Replacements in a minibinder against a Bacteroidota protein

The target is a predicted transcriptional regulator from Bacteroidota.

Target sequence: MSKSPLPKPTESELEILQVLWRQGPATVRAVNDELSRKRDIGYTTTLKLLQLMLDKGLVLRDDDSRTHVYRAAVREEETQGVLLDRFVEAAFGGSAMKLVMQALGNRRTSKEELQQIRTLLNDMENQKVDTTKDATDELA

Starting binder sequence: SSSEEIEAAILEFKEAIARKGIELGMSPTEIEMVLQLLGRRLGRNPKFRKIMSDPDEVKKMIRFIKSQ

Folding the sequences together gives this model.
């Protein structure tokens, strides 16, 4: 059993985070106006989503003024990284491709890491891939 | 033609990633965000861009993704 610090955002929660990342801190009305450009969604639904996201720690609310202003509590690149890591684990189960995809996810990849990626790719091409078993321990 | 081959290989790689995401039940926004991160990292890493300029290496990665 593993402990997860935050539940993964839902589709609607990711849409709201994308608004906040692109436009900065916003009121419920501003968020709803932007979401409404793409789909039929009401002010009350957007308010409920933002309140749930506040409770989950996905957004922060500034209560200093006459109107509530929300901002993302999580960074875009970190959220994208979590989604990439989840994709890699789900798709490849920690196989050789998991190592390759994690190296692709790094902002700077060392010369030695790049050479290791090339070697792994050549080895996978020369060996038949075991699709029935997880080979992660061989790569870790 | 080399630049066009690289762009085509990157597009095929991104499409293979997106297709796998759909098979795993990921939402459209989740897939888009994974692809956005990959696109930024490809553009920021000149050594990785050199590796991706070899279509045979990209084909190996695509073939492996599809076989999973």
């Amino acid at each position: 059993m593993s402990k997860s610090p935050l539940p993964k955002p839902t589709e609607s929660e990711l849409e709201i985070l994308q608004v906040l990342w692109r436009q900065g801190p916003a009121t419920v009305r501003a968020v709803n106006d932007e979401l409404s450009r793409k789909r039929d969604i009401g002010y009350t639904t957007t308010l409920k989503l933002l309140q749930l996201m506040l409770d989950k720690g996905l957004v922060l609310r500034d209560d200093d003024s006459r109107t509530h202003v929300y901002r993302a509590a999580v960074r875009e690149e970190e959220t994208q990284g979590v989604l990439l890591d989840r994709f890699v684990e789900a798709a490849f189960g920690g196989s050789a491709m998991k190592l390759v995809m994690q190296a692709l996810g790094n902002r700077r990849t060392s010369k030695e890491e790049l050479q290791q990626i090339r070697t792994l790719l050549n080895d996978m091409e020369n060996q038949k891939v075991d699709t029935t078993k997880d080979a992660t321990d061989e790569l870790a | 033609s080399s630049s066009e081959e690289i762009e085509a290989a990157i597009l095929e790689f991104k499409e293979a990633i997106a297709r796998k995401g759909i098979e795993l039940g990921m939402s459209p926004t989740e897939i888009e965000m994974v692809l956005q991160l990959l696109g930024r990292r490809l553009g920021r890493n000149p050594k990785f861009r050199k590796i991706m300029s070899d279509p045979d290496e990209v084909k190996k990665m695509i073939r492996f993704i599809k076989s999973q």

All structures and outcomes here are computed predictions, with nothing measured in a laboratory.

Trial 1 makes the replacements R44A and N45H in the starting binder, which is the current lead. R44, on helix 2, forms a salt bridge with target E77 and lies near target R107, while loop residue N45 hydrogen-bonds to target T109. Does this variant outperform the current lead at binding?

Prediction: No, it underperforms. A44 has no stable contact, and H45 only grazes target N106 and T109. Losing either polar link could be responsible, and neither replacement is kept.

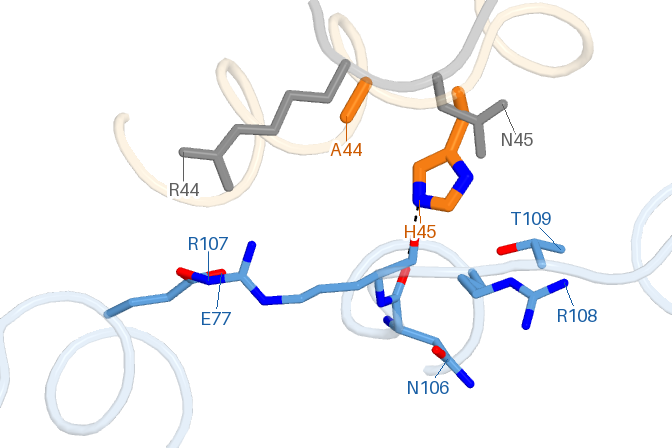
R44A and N45H near target E77, R107 and T109, with old side chains gray, new ones orange and target residues blue. In every panel, a dashed line is a polar contact in that particular model; some don't hold up in repeat predictions, and the text doesn't count them.

Trial 2 combines R44E, reversing the charge that pairs with target E77, and I65P on helix 4, where isoleucine rests against target F92. Does this improve or worsen binding?

Prediction: It worsens it. The binder shifts, E44 only brushes target G105 and R107, and P65 has no lasting contact. Glutamate cannot pair with another acid, and proline tends to disrupt helices, so both may contribute.

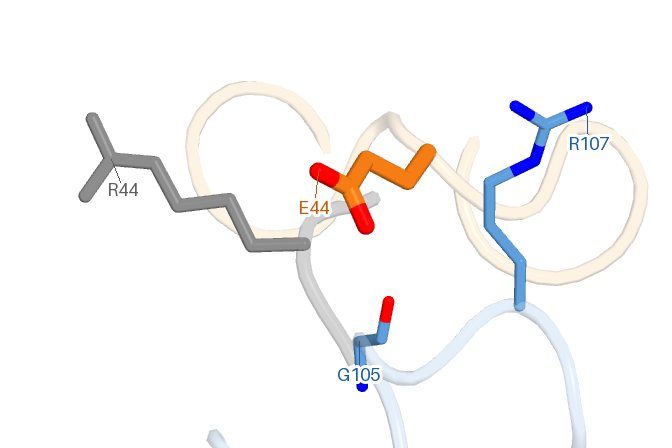
R44E near target G105 and R107, with the old binder laid onto the new pose.

Trial 3 brings Q36R and I51V. Q36, on helix 2, hydrogen-bonds to target Q80, and I51, on helix 3, lies against target L114 and R118. Does the pair strengthen or weaken the complex?

Prediction: It weakens it. R36 gives up the hydrogen bond and approaches the positive target R22, while V51 reaches only target L114. Charge repulsion and reduced packing are both plausible costs.

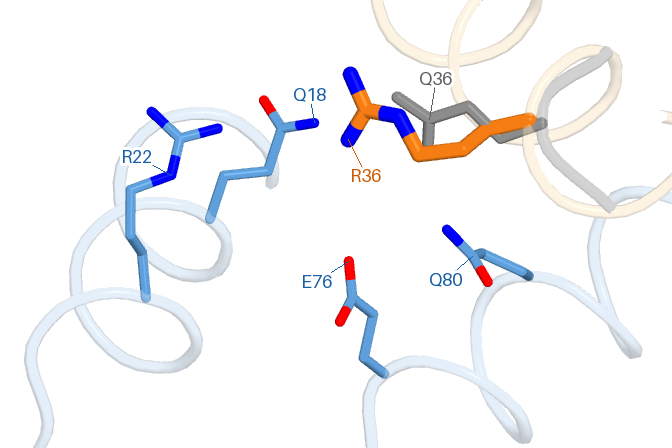
Q36R among target Q18, R22, E76 and Q80.

Trial 4 makes E30D on helix 2 and M61L on helix 4, where the old residues touch target L83 and L121, respectively. True or false: the binder no longer binds as well as the current lead?

Prediction: True, it binds far less well. D30 forms a salt bridge with target K8, and L61 touches target M97 and L121. However, the binder shifts and its T29 loses a backbone hydrogen bond to target E11, a disturbance that may outweigh the new contacts.

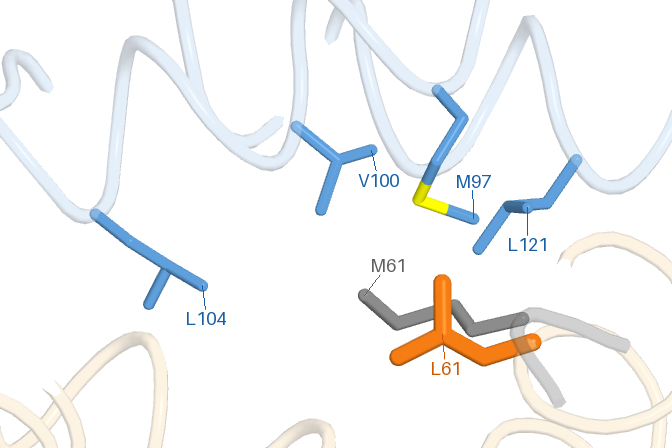
M61L beside target M97, V100, L104 and L121.

Trial 5 pairs L37G with E57F. L37, on helix 2, sits against target E77, Q80 and L84, while E57, on helix 4, skims target L121 and N122. Does binding go up, go down or stay flat?

Prediction: Up, and this variant becomes the current lead. G37 hardly reaches the target, but F57 rests on target L121, and binder V34, R40 and R41 gain packing. An aromatic ring probably suits that leucine better than an acid does, and glycine may let helix 2 settle differently. Their contributions cannot be separated here.

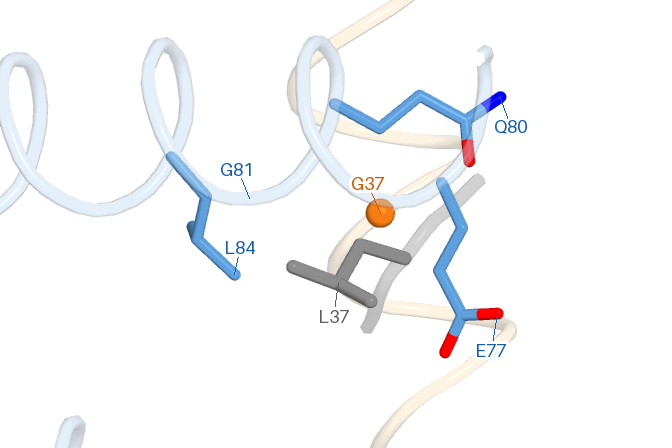
L37G facing target E77, Q80, G81 and L84.

Trial 6 introduces K20P and L38F. K20, on helix 1, lies across target F87 and A91, and L38, on helix 2, lightly touches target L84 and M101. Is this variant worse at binding than the current lead?

Prediction: Yes, far worse. F38 meets target L84, L99 and V100, but the binder moves and P20 loses target A91. Proline may distort helix 1, and the larger ring may force the movement.

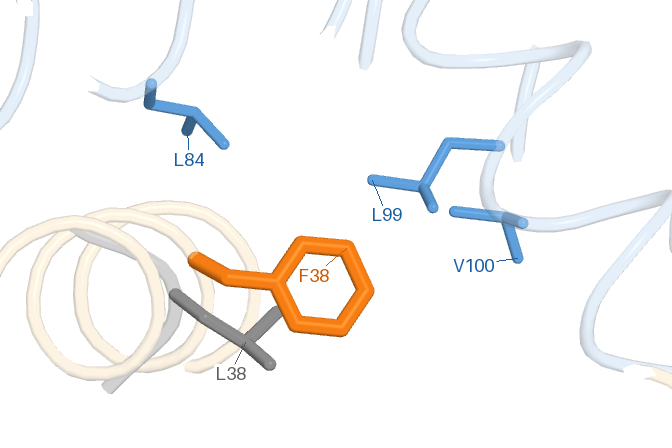
L38F near target L84, L99 and V100, with the old binder laid onto the new pose.

Trial 7 makes K20S and M26S. Binder K20 and loop residue M26 both touch target F87, and K20 also reaches target A91. Does this variant outperform the current lead?

Prediction: No, it underperforms by a wide margin. S20 keeps only target F87, and S26 has no stable contact. Small, polar serines probably cover this hydrophobic patch poorly compared with the long chains of lysine and methionine.

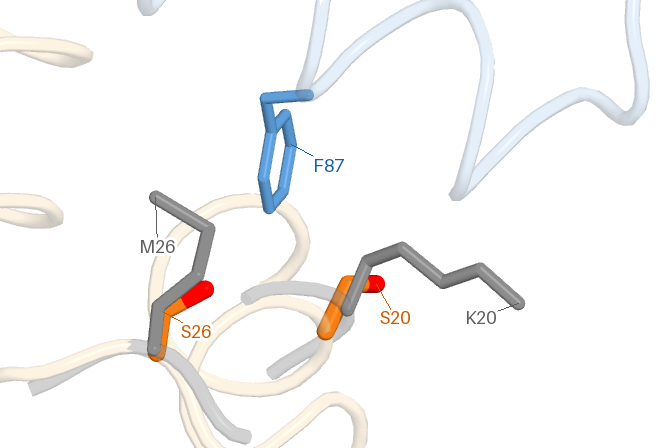
K20S and M26S around target F87, with the old binder laid onto the new pose.

Trial 8 combines M33K and F57Y. M33, on helix 2, nestles among target L14, W21, T79, Q80 and L83, while F57 touches target L121. Do these replacements improve or worsen binding?

Prediction: They worsen it. K33 makes a hydrogen bond to target Q18 and a salt bridge with target E76, but leaves target L14, W21 and T79. Y57 touches target R118 and L121. Placing a charge at a largely hydrophobic pocket is a likely cost, though the tyrosine may also matter.

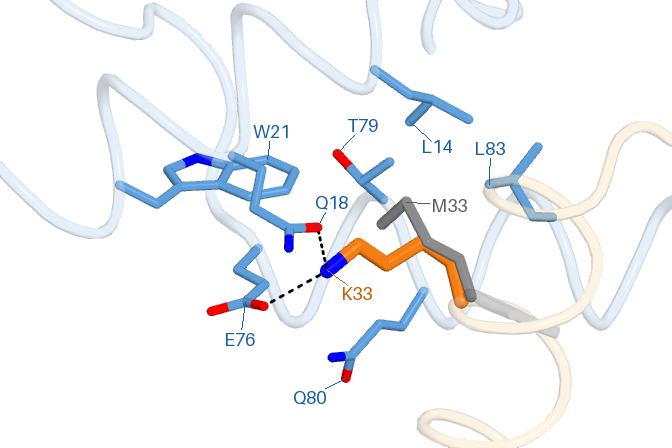
M33K among target L14, Q18, W21, E76, T79, Q80 and L83.

Trial 9 brings G21W and K59N. G21, on helix 1, just grazes target F87, and K59, on helix 4, has no consistent target contact. Does this strengthen or weaken the complex?

Prediction: It weakens it greatly. The binder cannot be placed with confidence, so no contacts explain the result. One possibility is that tryptophan is too bulky for the space beside target F87.

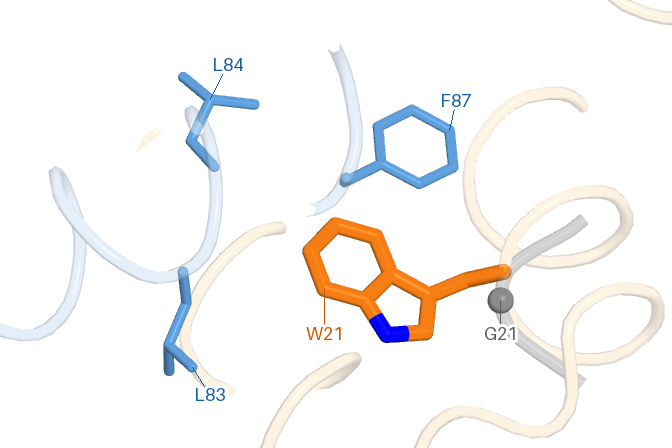
G21W with target L83, L84 and F87.

Trial 10 changes helix 2 with E32D and R41Y. E32 brushes target Q18, while R41 lies against target L84 and G105 and forms a salt bridge with target D85. True or false: this variant binds less well than the current lead?

Prediction: True, far less well. D32 hydrogen-bonds to target Q18, but Y41 retains only target G105, and the binder shifts. Tyrosine cannot supply arginine's positive charge, which may account for part of the loss.

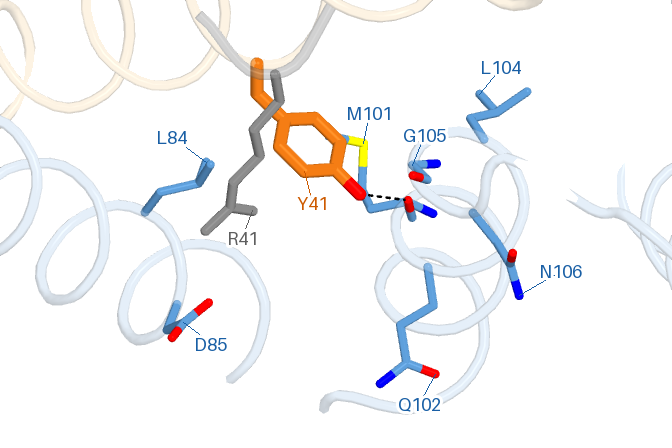
R41Y near target L84, D85, M101 and G105.

Trial 11 pairs E30K with F64Y. In the current lead, E30 touches target L14, and F64, on helix 4, rests against target M97 and M124. Is the effect on binding up, down or flat?

Prediction: Flat, so the current lead stays. K30 still touches target L14, and Y64 keeps both methionines while adding target S95. Each replacement seems to preserve the useful feature, a long chain at 30 and an aromatic ring at 64.

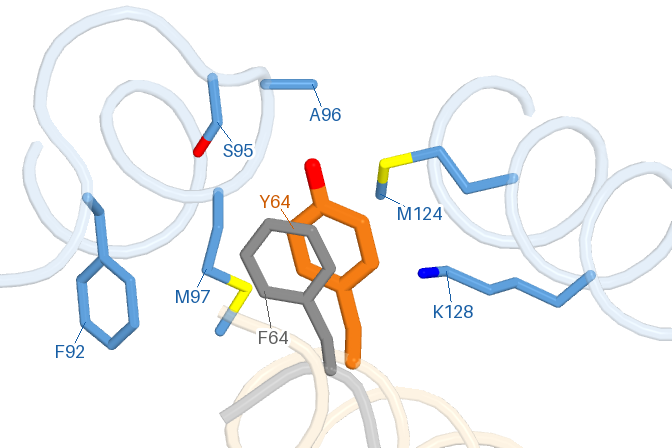
F64Y beside target F92, S95, M97 and M124.

Trial 12 alters helix 4 with F57L and R63Y. F57 sits on target L121, and R63 forms a salt bridge with target E125. Is this variant worse at binding than the current lead?

Prediction: No, it is about equivalent, and it is not carried forward. L57 only skims target I117, and Y63 has no stable contact. The contacts do not explain this tolerance, which suggests that neither the ring at 57 nor this salt bridge is essential.

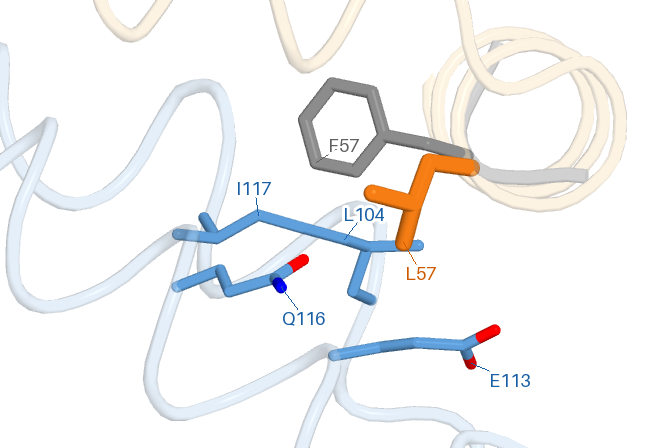
F57L near target L104, E113, Q116 and I117, with the old binder laid onto the new pose.

Trial 13 makes R41P and F64Y. R41 contacts target L84, D85 and G105, and F64 contacts target M97 and M124. Does this variant outperform the current lead?

Prediction: No, it underperforms severely. P41 keeps only target G105, and Y64 only target M124. Since F64Y is tolerated in trial 11, suspicion falls on the proline, which removes the salt bridge to target D85 and may bend helix 2.

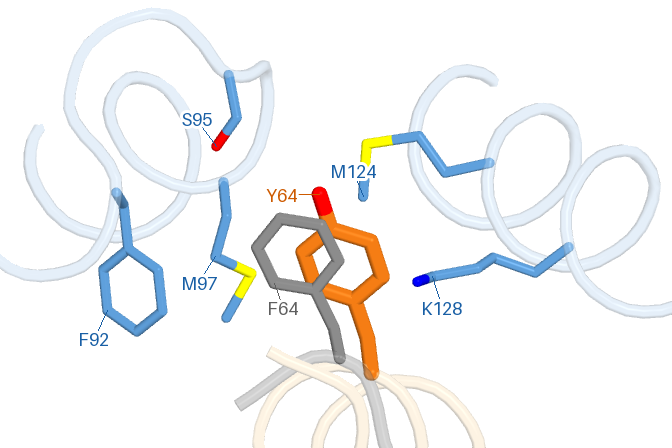
F64Y with target F92, M97, M124 and K128.

Trial 14 places E12A and G21A in helix 1. E12 has no consistent target contact, and G21 only just reaches target F87. Does the pair improve or worsen binding?

Prediction: It improves it, and this variant becomes the current lead. A21 packs against target F87, while A12 stays out of contact. A methyl group may fill a gap too small for tryptophan, and either alanine could stabilize the helix. Binder R44 loses its salt bridge to target E77, so that link appears dispensable here.

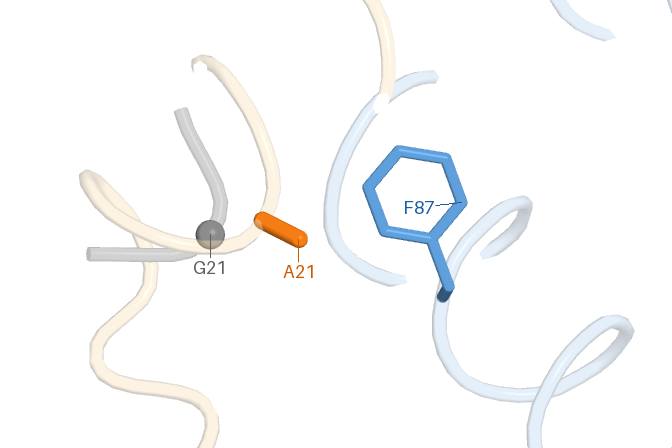
G21A beside target F87.

Trial 15 introduces K20N and K66R. K20 spans target F87 and A91, while K66, on helix 4, has no lasting target contact. Does this strengthen or weaken the complex?

Prediction: It weakens it greatly. N20 touches target F87 but loses A91, and R66 gains no partner. As with serine and proline, the side chain at 20 is probably too short to cover the patch.

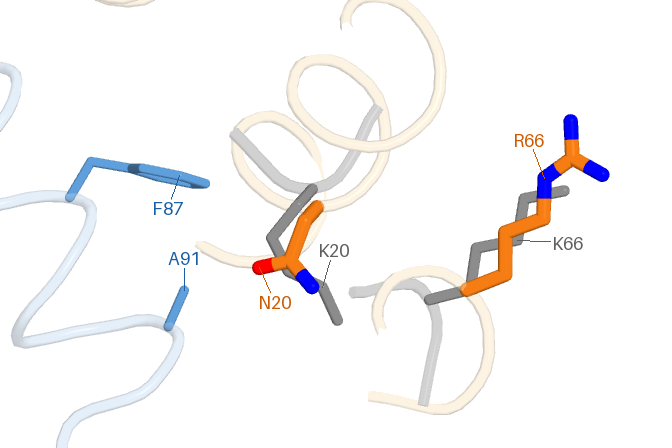
K20N and K66R, shown with target F87 and A91.

Trial 16 combines K20N, again at target F87 and A91, with K47L. K47, on helix 3, hydrogen-bonds to the backbone of target T109 and touches target L114. True or false: binding falls short of the current lead?

Prediction: True, far short. L47 touches both of those helix 3 partners without the hydrogen bond, and N20 again loses target A91. Every variant that replaces K20 is predicted to bind far worse, which points to this lysine, although it is never changed alone.

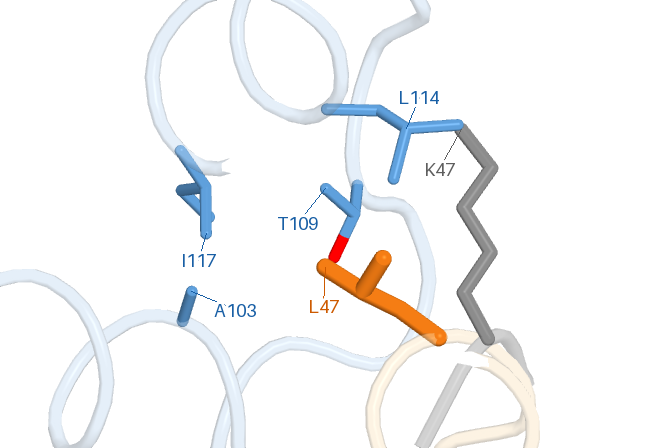
K47L near target A103, T109, L114 and I117, with the old binder laid onto the new pose.

Trial 17 brings T29L and S67A. T29, on helix 2, hydrogen-bonds to target E11 and touches target L14, while S67, on helix 4, has no stable contact. Does binding move up, move down or stay flat?

Prediction: Flat, and the current lead is unchanged. L29 lies against target E11, L14, E15 and Q18, and A67 remains unengaged. Broader packing may make up for the lost hydrogen bonds.

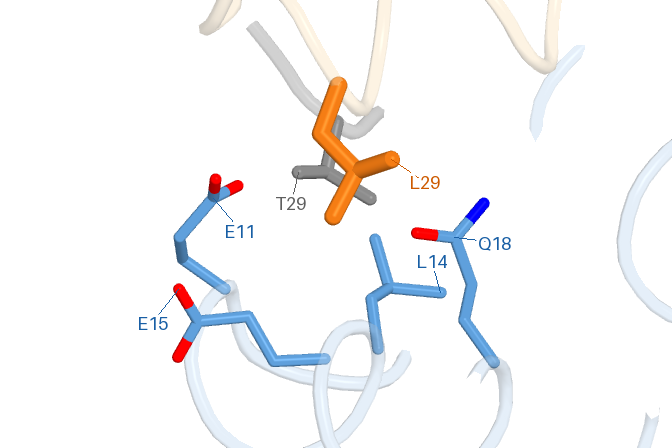
T29L among target E11, L14, E15 and Q18.

Trial 18 makes A16V on helix 1 and K50R on helix 3, where neither old residue consistently touches the target. Is this variant worse at binding than the current lead?

Prediction: Yes, it is worse. Neither new residue engages the target, so direct contacts offer no explanation. Binder M61 and F64 lose some target partners while other contacts form, perhaps because branched valine alters how the helices fit together.

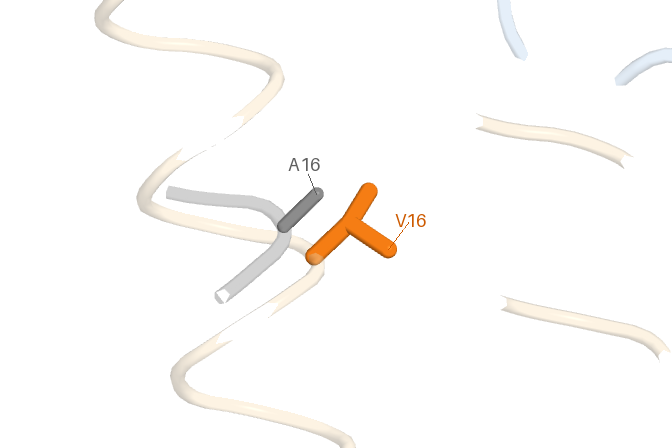
A16V, with no target residue close enough to be drawn.

The best design overall comes from trial 14. It carries E12A, G21A, L37G and E57F, has a confidently modelled interface, and is predicted to bind far better than the start.

Final binder sequence: SSSEEIEAAILAFKEAIARKAIELGMSPTEIEMVLQGLGRRLGRNPKFRKIMSDPDFVKKMIRFIKSQ

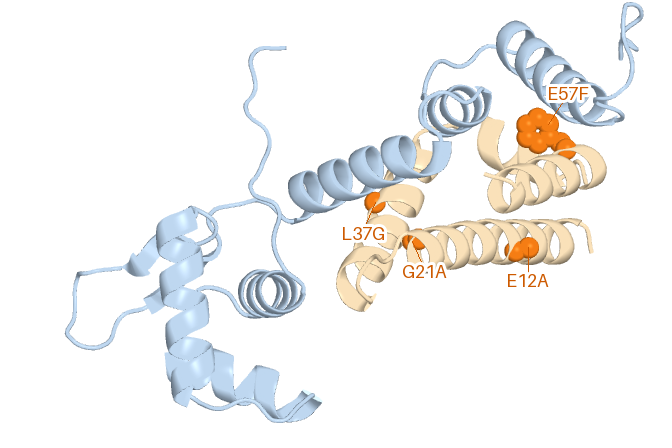
The whole final complex, with the target pale blue, the binder pale orange and side chains that differ from the start as orange spheres.

The predictions favor a binder that covers the target's hydrophobic patch around F87 and A91 using I17, L24, M26, a long lysine at 20 and a small alanine at 21. On helix 2, they favor hydrophobic M33 beside target L14, W21 and L83, Q36 hydrogen-bonding to target Q80, and positive R41 pairing with target D85. Binder I51, F57, M61, F64 and I65 supply nonpolar packing against target residues including M97, L104, L114 and L121. The gains come in pairs, G37 with F57 and A12 with A21.

Binder positions 29, 30, 57, 63 and 64 tolerate some change in the combinations tried. The predictions disfavor variants with proline in the contacting helices, a short side chain at 20, great bulk at 21, positive charge at 33 or 36, or no arginine at 41. They also caution against trusting a new salt bridge or hydrogen bond when established packing is lost alongside it.